# Swapping residues in a minibinder against a HigA family antitoxin

The target is a HigA family addiction module antitoxin from Xanthocytophaga, possibly a single domain of it.

Target sequence: MQKMTIHPGLIIKSYLTQGQISSSFAAQKMGMHASQFCDILNGKRDLNSRVALLLEQEFGYSARELMHLQAEYDLEKERSLLTKQGLLP

Starting minibinder: MRDLAEALREVLELLRRDPEAAIHLHFRHLQEITEEEARGEEFSPAYQENVDFLWAMAAAYYRAYMLGDPEGLRAFQRLYREGERRAPRMERQ

Backbone model:
């Protein structure tokens, strides 16, 4: 069994899908390019506080919770790299 | 295309003993599906419907178990029962 850190984009995508909101519609409401938003949803681009606050404003998703997930994702990714390099156990 | 029925069964079985691990496994499966979409794979409407169901489960899982949300728990319980009914049907896809 493998435990993995969840990119906040996947959580956002799950919320949008549950609400039957397309990613292109959401990007339009947030005033951002659809390709940039989709990269976040697919875990290819980091979530930043600006996007998190726009998501909260438009859809009510907690920006605090989403940014917490991004921080956990960043830490686990870096922890893995440092462990492979022998700089952590 | 991946075997969605097997993926769902793995998650449902794990959920009984370790809900946090089950949600991480569920999101791992969805990440792999997302990578298939990014490579340009075309999903049939039936496959897409099942993928959408898995995304709805993910949101309910997260709210129920990671955030402790009572509305998330109720949604998850409903979707869990639906998942048990769907898994045999997914095997035909």
């Amino acid at each position: 069994m493998q435990k993995m850190t969840i990119h906040p984009g996947l959580i956002i995508k799950s919320y949008l899908t549950q609400g039957q909101i397309s990613s292109s519609f959401a990007a339009q409401k947030m005033g951002m390019h659809a390709s940039q938003f989709c990269d976040i949803l697919n875990g290819k681009r980091d979530l930043n506080s600006r996007v998190a606050l726009l998501l909260e404003q438009e859809f009510g998703y907690s920006a605090r919770e989403l940014m917490h997930l991004q921080a956990e994702y960043d830490l686990e990714k870096e922890r893995s790299l440092l462990t492979k390099q022998g700089l952590l156990p | 295309m991946r075997d969605l029925a097997e993926a769902l069964r793995e998650v449902l079985e794990l959920l009984r003993r370790d809900p946090e691990a089950a949600i991480h496994l569920h999101f791992r499966h969805l990440q792999e599906i997302t990578e298939e979409e990014a490579r340009g794979e075309e999903f049939s409407p039936a496959y897409q419907e099942n993928v959408d169901f898995l995304w709805a489960m993910a949101a309910a899982y997260y709210r129920a178990y990671m955030l402790g949300d009572p509305e998330g728990l109720r949604a998850f319980q409903r979707l869990y029962r639906e998942g048990e009914r769907r898994a045999p049907r997914m095997e035909r896809q």

All structures and binding effects here are computed estimates, and none has been tested by experiment.

## Variant 1

With the starting binder as the template, or best design so far, what does p.Phe27Leu + p.Ala59Met + p.Ala60Thr do?

Prediction: Binding is reduced, and the complex becomes uncertain. In the template, Phe27 on helix 2 packs against target Ile6, Leu10 and Ile11, while Ala59 on helix 3 meets target Ser14 and Gln18. Ala60 has no steady contact. Losing the ring or crowding helix 3 could be responsible.

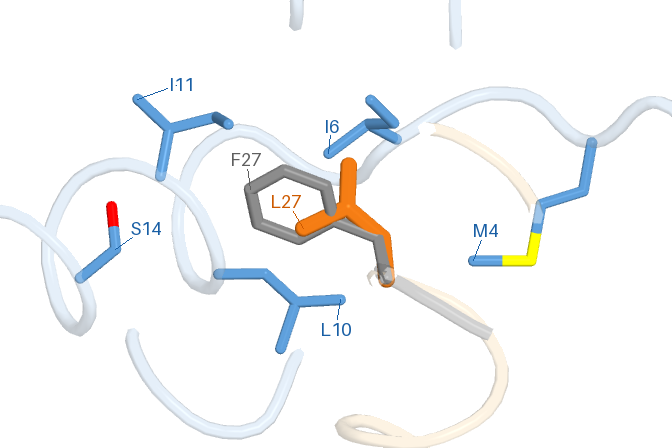
The p.Phe27Leu swap, laid onto the template's pose near target Ile6, Leu10 and Ile11, with the old side chain gray, the new one orange and target residues blue. Here and below, any dashes link polar atoms that lie close in one sampled model; the text goes by what most predictions agree on, which may be fewer bonds.

## Variant 2

How does p.Leu14Val + p.Phe27Met compare with the template?

Prediction: Affinity decreases, and no reliable binding arrangement emerges. Flexible methionine may fill the hydrophobic patch less well than phenylalanine. However, the binder's Leu14, without steady target contact, could help support helix 1, so the cause is unresolved.

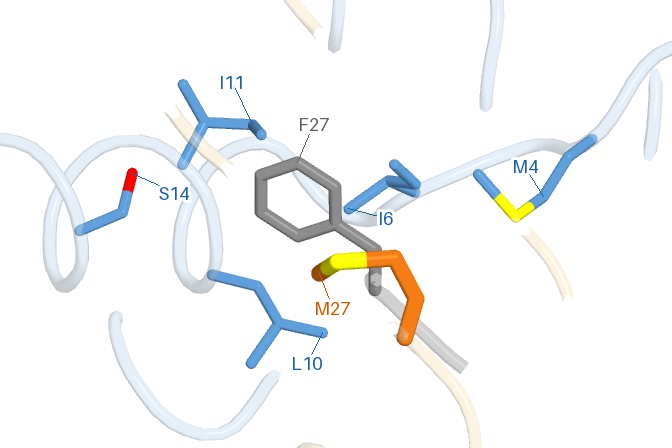
The p.Phe27Met swap near target Ile6, Leu10 and Ile11.

## Variant 3

What follows from p.Glu37Tyr + p.Leu67Arg?

Prediction: The pair diminishes binding and leaves the binder's placement in doubt. Tyrosine cannot reproduce the salt bridge from Glu37 to target Lys13. Leu67 lies against target Glu65, where arginine might seem a good charge partner, but any such benefit is not apparent in this combination.

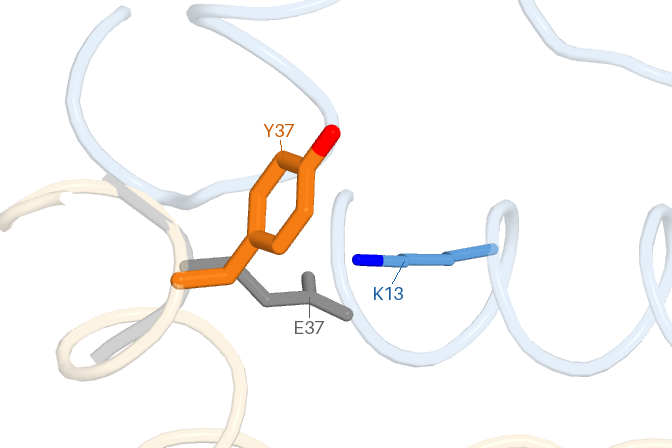
The p.Glu37Tyr swap, laid onto the template's pose beside target Lys13.

## Variant 4

What is the effect of p.Phe27Met + p.Trp55Glu + p.Arg63Ile?

Prediction: Affinity falls, with no dependable model of the complex. On helix 3, Trp55 spreads across target Leu10, Lys13, Ser14 and Thr17, and Arg63 rests on target Tyr15. A small, charged glutamate probably cannot replace tryptophan's broad surface, although all three swaps disturb existing contacts.

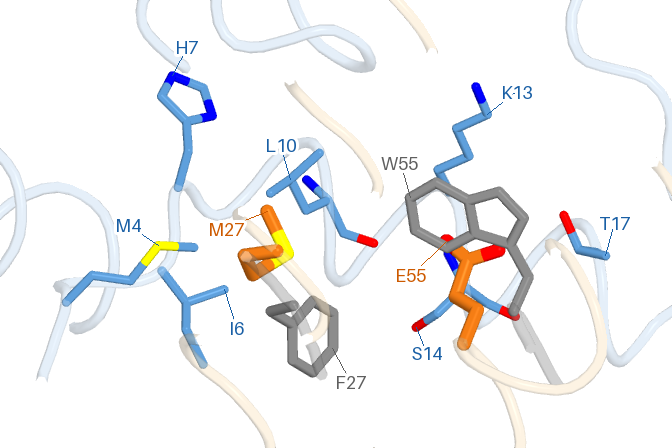
The p.Trp55Glu and p.Phe27Met swaps, laid onto the template's pose near target Ile6, Leu10, Lys13, Ser14 and Thr17.

## Variant 5

How does the binder fare with p.Arg28Lys + p.Arg63Phe?

Prediction: Binding is reduced, and the docking is uncertain. Arg28 only grazes target Met4, and lysine keeps its charge. Replacing Arg63 beside target Tyr15 is the larger chemical change, removing both charge and hydrogen-bond donors, so it is the likelier, though unproven, cause.

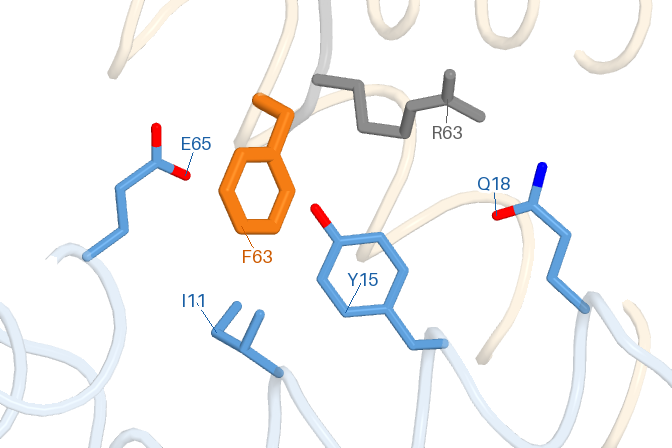
The p.Arg63Phe swap near target Tyr15, Gln18 and Glu65.

## Variant 6

What does p.Ala59Gly do alone?

Prediction: Affinity increases, and this variant becomes the template. Alanine presses on target Ser14 and Gln18, whereas glycine only brushes them and Tyr15. The Glu37 salt bridge to target Lys13 also disappears. Lost contacts do not explain a gain, but removing the methyl group may let the helices settle together more comfortably.

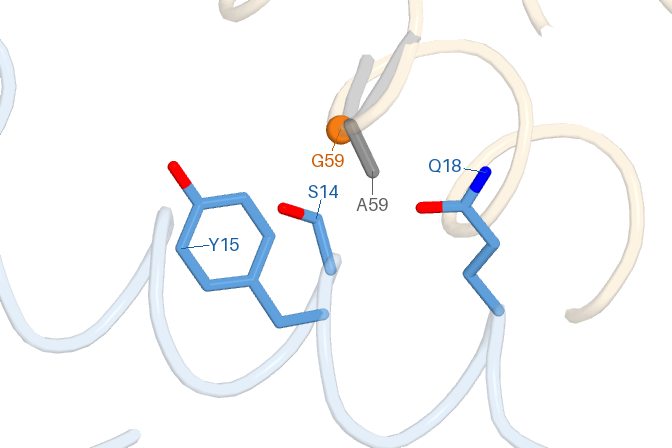
The p.Ala59Gly swap beside target Ser14, Tyr15 and Gln18.

## Variant 7

What happens with p.Phe27Ile?

Prediction: Affinity drops sharply, and the binder has no clear position on the target. Isoleucine is hydrophobic, but shorter and branched near the backbone. This isolated swap suggests that target Ile6, Leu10 and Ile11 call for the size and flat shape of a ring.

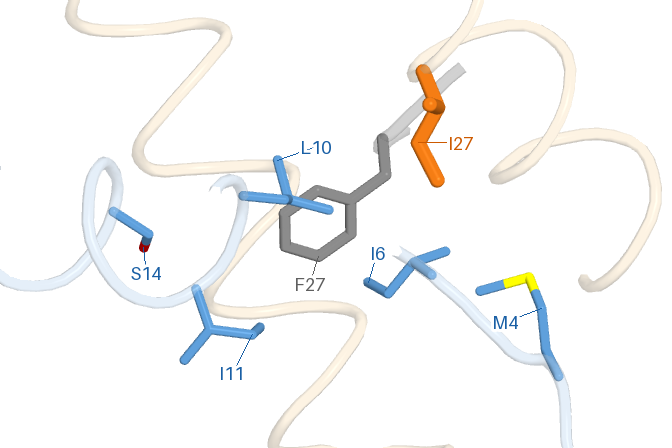
The p.Phe27Ile swap near target Ile6, Leu10 and Ile11.

## Variant 8

How does p.Tyr62Gly affect binding?

Prediction: Binding is reduced, with no trustworthy arrangement of the two chains. Tyr62 reaches from helix 3 to target Ile11 and Leu69. Glycine probably leaves those hydrophobic side chains uncovered and may also loosen the helix.

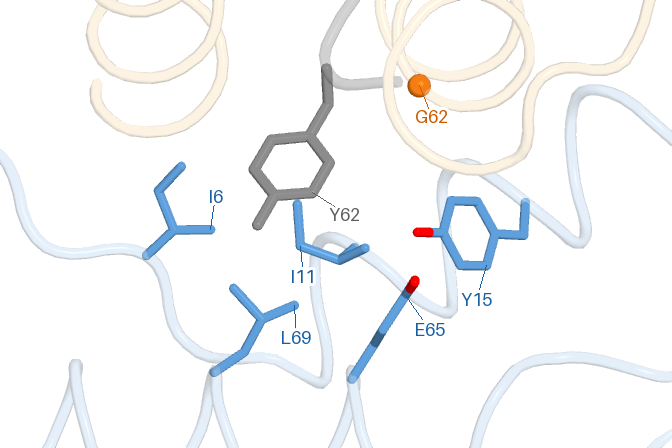
The p.Tyr62Gly swap near target Ile11, Glu65 and Leu69.

## Variant 9

What comes of p.Leu79Tyr, on helix 4?

Prediction: The swap greatly boosts binding and is carried into the template. Leucine makes no steady target contact, but the longer tyrosine packs against target Gln18. Binder Arg28 also gains contact with target Met4. The ring plausibly extends the interface, offering a flat face to the glutamine side chain.

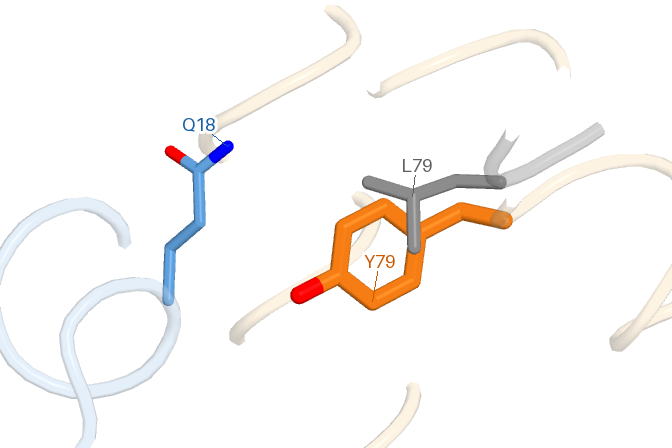
The p.Leu79Tyr swap beside target Gln18.

## Variant 10

What is the result of p.Arg17Glu + p.Ala38Glu?

Prediction: Binding is improved, and both swaps are kept. Where Ala38 has no steady partner, Glu38 on helix 2 forms a hydrogen bond to target Asn42 and a salt bridge with target Lys44. These may outweigh a lost hydrogen bond between binder Tyr62 and target Glu65. Binder position 17 makes no lasting contact either way, and this pair alone cannot apportion credit.

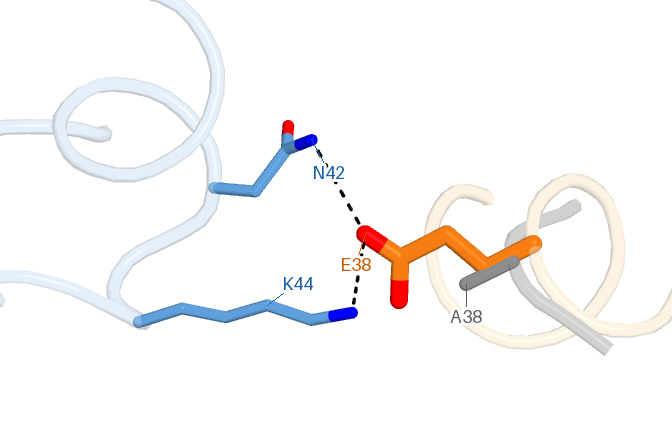
The p.Ala38Glu swap beside target Asn42 and Lys44.

## Variant 11

What does p.Arg16Glu, on helix 1, change?

Prediction: Affinity decreases. Neither side chain touches the target steadily, so the contacts offer no explanation. Reversing the charge might disturb the binder's own electrostatics.

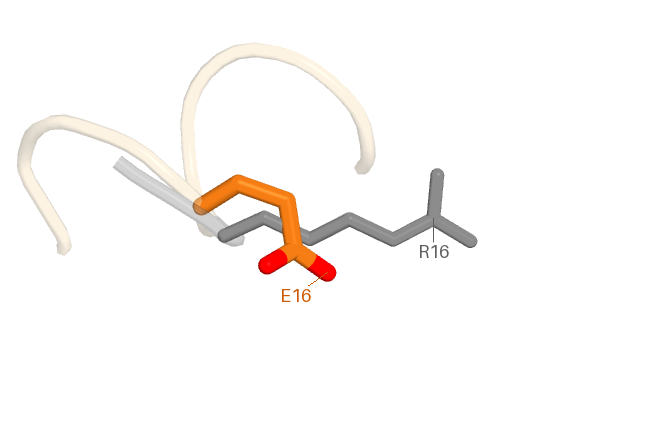
The p.Arg16Glu swap, with no target residue close enough to be drawn.

## Variant 12

How does p.Arg28Met + p.Ala58Glu perform?

Prediction: Binding is strongly reduced, and the complex cannot be modeled with confidence. In the template, Arg28 lightly touches target Met4, and Ala58 just reaches target Ser14. Glutamate may force bulk and charge into a tight space, though the loss of arginine could contribute.

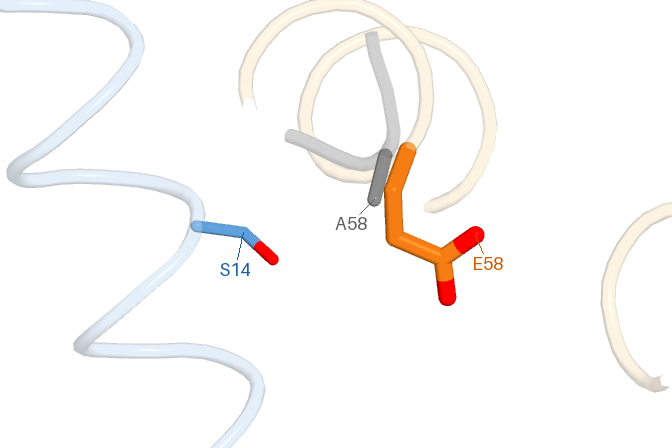
The p.Ala58Glu swap beside target Ser14.

## Variant 13

What difference does p.Thr34Ser make?

Prediction: Binding is essentially unchanged, so the template stays. Thr34 on helix 2 packs against target Asn42, while serine instead forms a hydrogen bond to target Lys13. Binder Glu38 gains packing against Asn42, and these exchanges appear to balance.

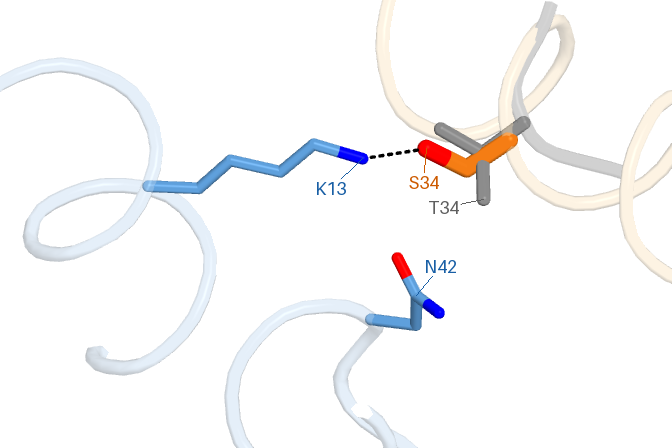
The p.Thr34Ser swap near target Lys13 and Asn42.

## Variant 14

What happens with p.Glu38Ala?

Prediction: This reversion diminishes binding. Alanine loses the hydrogen bond to target Asn42 and the salt bridge with target Lys44. Because binder Glu17 remains, the comparison isolates a benefit from Glu38, presumably its long reach and negative charge.

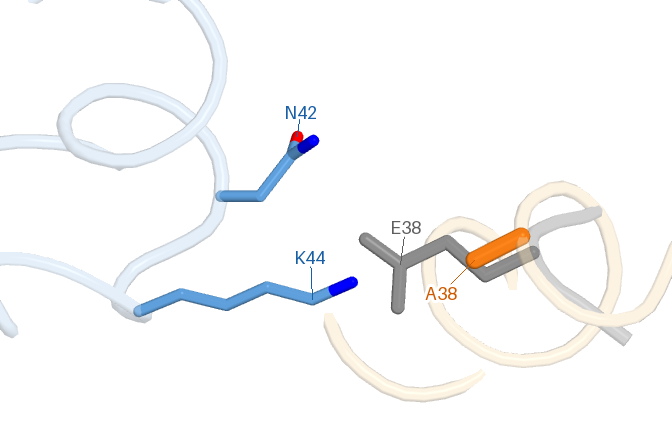
The p.Glu38Ala swap beside target Asn42 and Lys44.

## Variant 15

How does p.His24Gln + p.Tyr61Leu + p.Glu84Leu compare?

Prediction: Affinity increases, and all three swaps enter the template. His24 on helix 2 packs against target Lys3, Met4 and Ile6 and forms a hydrogen bond to the Met4 backbone. Glutamine retains only the Met4 packing. Binder positions 61 and 84 lack steady target contacts before and after, so the contacts do not explain the gain, and no single swap can claim it.

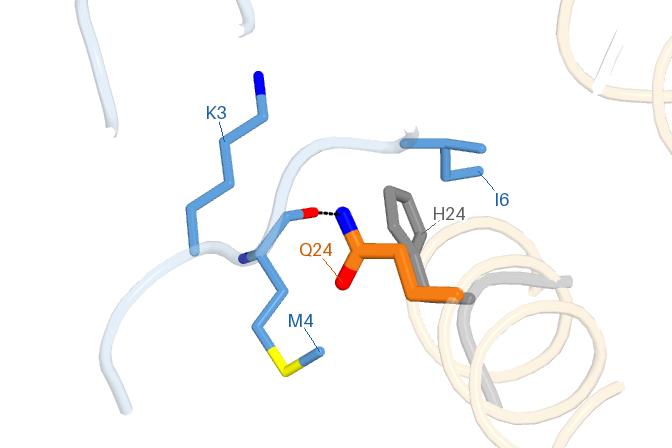
The p.His24Gln swap near target Lys3, Met4 and Ile6.

## Variant 16

What follows from p.Gln24Tyr + p.Trp55Leu + p.Gly59Ala?

Prediction: Affinity falls steeply, leaving the binding mode unclear. Tyrosine adds bulk beside target Met4, leucine shrinks the side chain covering target Leu10, Lys13, Ser14 and Thr17, and alanine restores the methyl group disfavored in variant 6. Each could contribute.

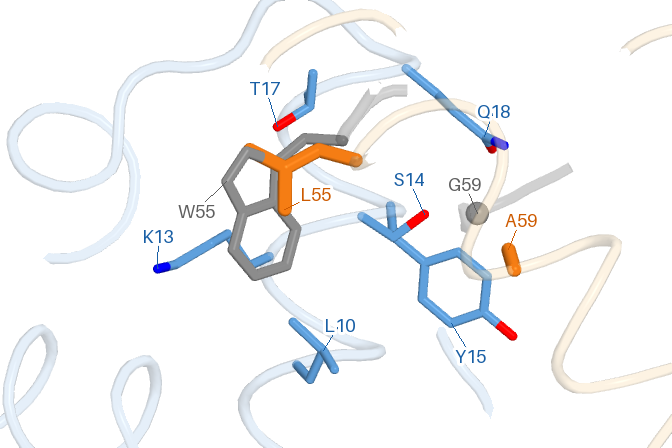
The p.Trp55Leu and p.Gly59Ala swaps near target Leu10, Lys13, Ser14, Thr17 and Gln18.

## Variant 17

What is the effect of p.Ala60Leu?

Prediction: Binding is greatly reduced. Alanine only skims target Gln18, while leucine packs against it, and binder Tyr62 gains packing and a hydrogen bond with target Glu65. Yet Gln18 loses its hydrogen bond from binder Arg63 and its contact with binder Tyr79. Leucine seems to displace more valuable partners.

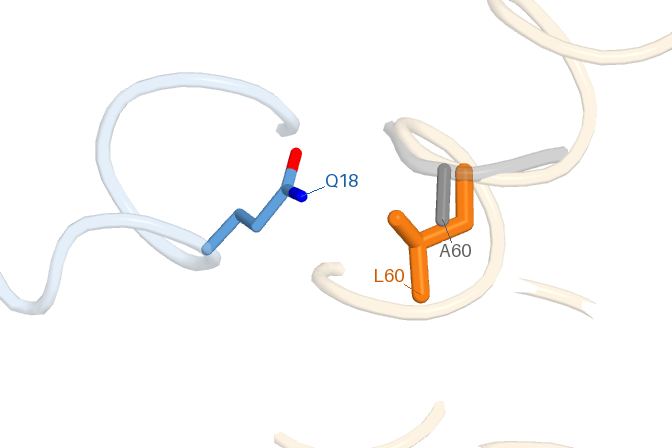
The p.Ala60Leu swap beside target Gln18.

## Variant 18

How does p.Thr34Val + p.Ala64Gly fare?

Prediction: Affinity stays about the same, and neither swap is kept. Valine, similar in shape to threonine, preserves packing against target Asn42, although binder Glu38 loses its hydrogen bond to that residue. Binder position 64 has no steady target contact in either form. As with serine, position 34 appears tolerant.

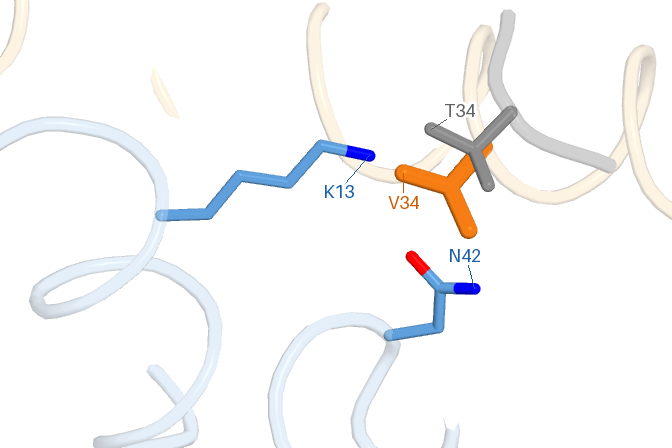
The p.Thr34Val swap near target Lys13 and Asn42.

## Variant 19

What does p.Phe27Gln do?

Prediction: The swap severely diminishes binding, and no convincing complex forms in the model. The template's Phe27 contacts target Ile6, Leu10, Ile11 and Ser14. A polar amide is probably a poor match for this mostly hydrophobic patch, and like leucine, methionine and isoleucine, it lacks the ring.

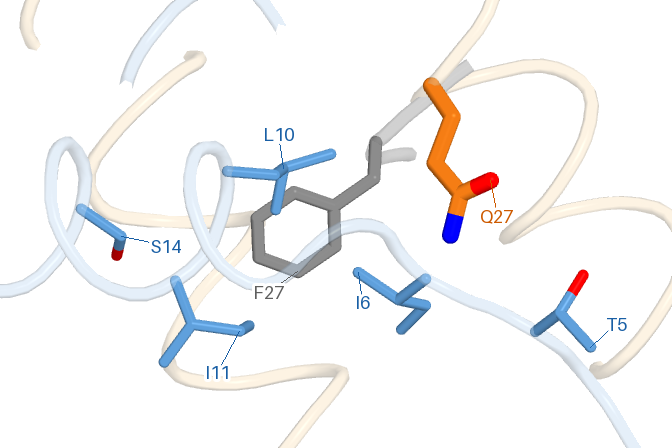
The p.Phe27Gln swap near target Ile6, Leu10, Ile11 and Ser14.

## The best design

Variant 15 is the best overall, with a confidently modeled interface and predicted binding far better than the start. It carries p.Arg17Glu + p.His24Gln + p.Ala38Glu + p.Ala59Gly + p.Tyr61Leu + p.Leu79Tyr + p.Glu84Leu.

Final sequence: MRDLAEALREVLELLREDPEAAIQLHFRHLQEITEEEERGEEFSPAYQENVDFLWAMAGALYRAYMLGDPEGLRAFQRYYREGLRRAPRMERQ

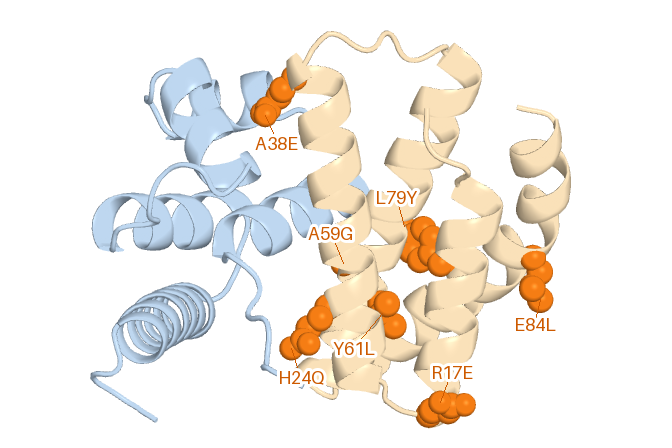
The final complex, with the target pale blue, the binder pale orange and side chains that differ from the start as orange spheres.

## What the target wants from a binder

The predictions favor large aromatic side chains at the center: binder Phe27 on target Ile6, Leu10 and Ile11, Tyr62 on target Ile11 and Leu69, and Trp55 along target Leu10 to Thr17. The case for Phe27 and Tyr62 rests on single swaps, whereas Trp55 changes only alongside other residues.

Around target Gln18, they favor binder Tyr79 for packing and Arg63 for hydrogen bonding, with glycine at 59 and alanine at 60 apparently leaving room. At the polar edge, they favor binder Glu38 facing target Asn42 and Lys44, while position 34 accepts threonine, serine or valine. Binder Gln24, Gln31, Ala56 and Leu67 complete the modeled interface, though their individual value is untested.

The predictions argue against removing the central rings, adding bulk at binder positions 59 and 60 and possibly 58, or replacing binder Arg16 with glutamate. A new contact appears worthwhile only when it does not displace better ones.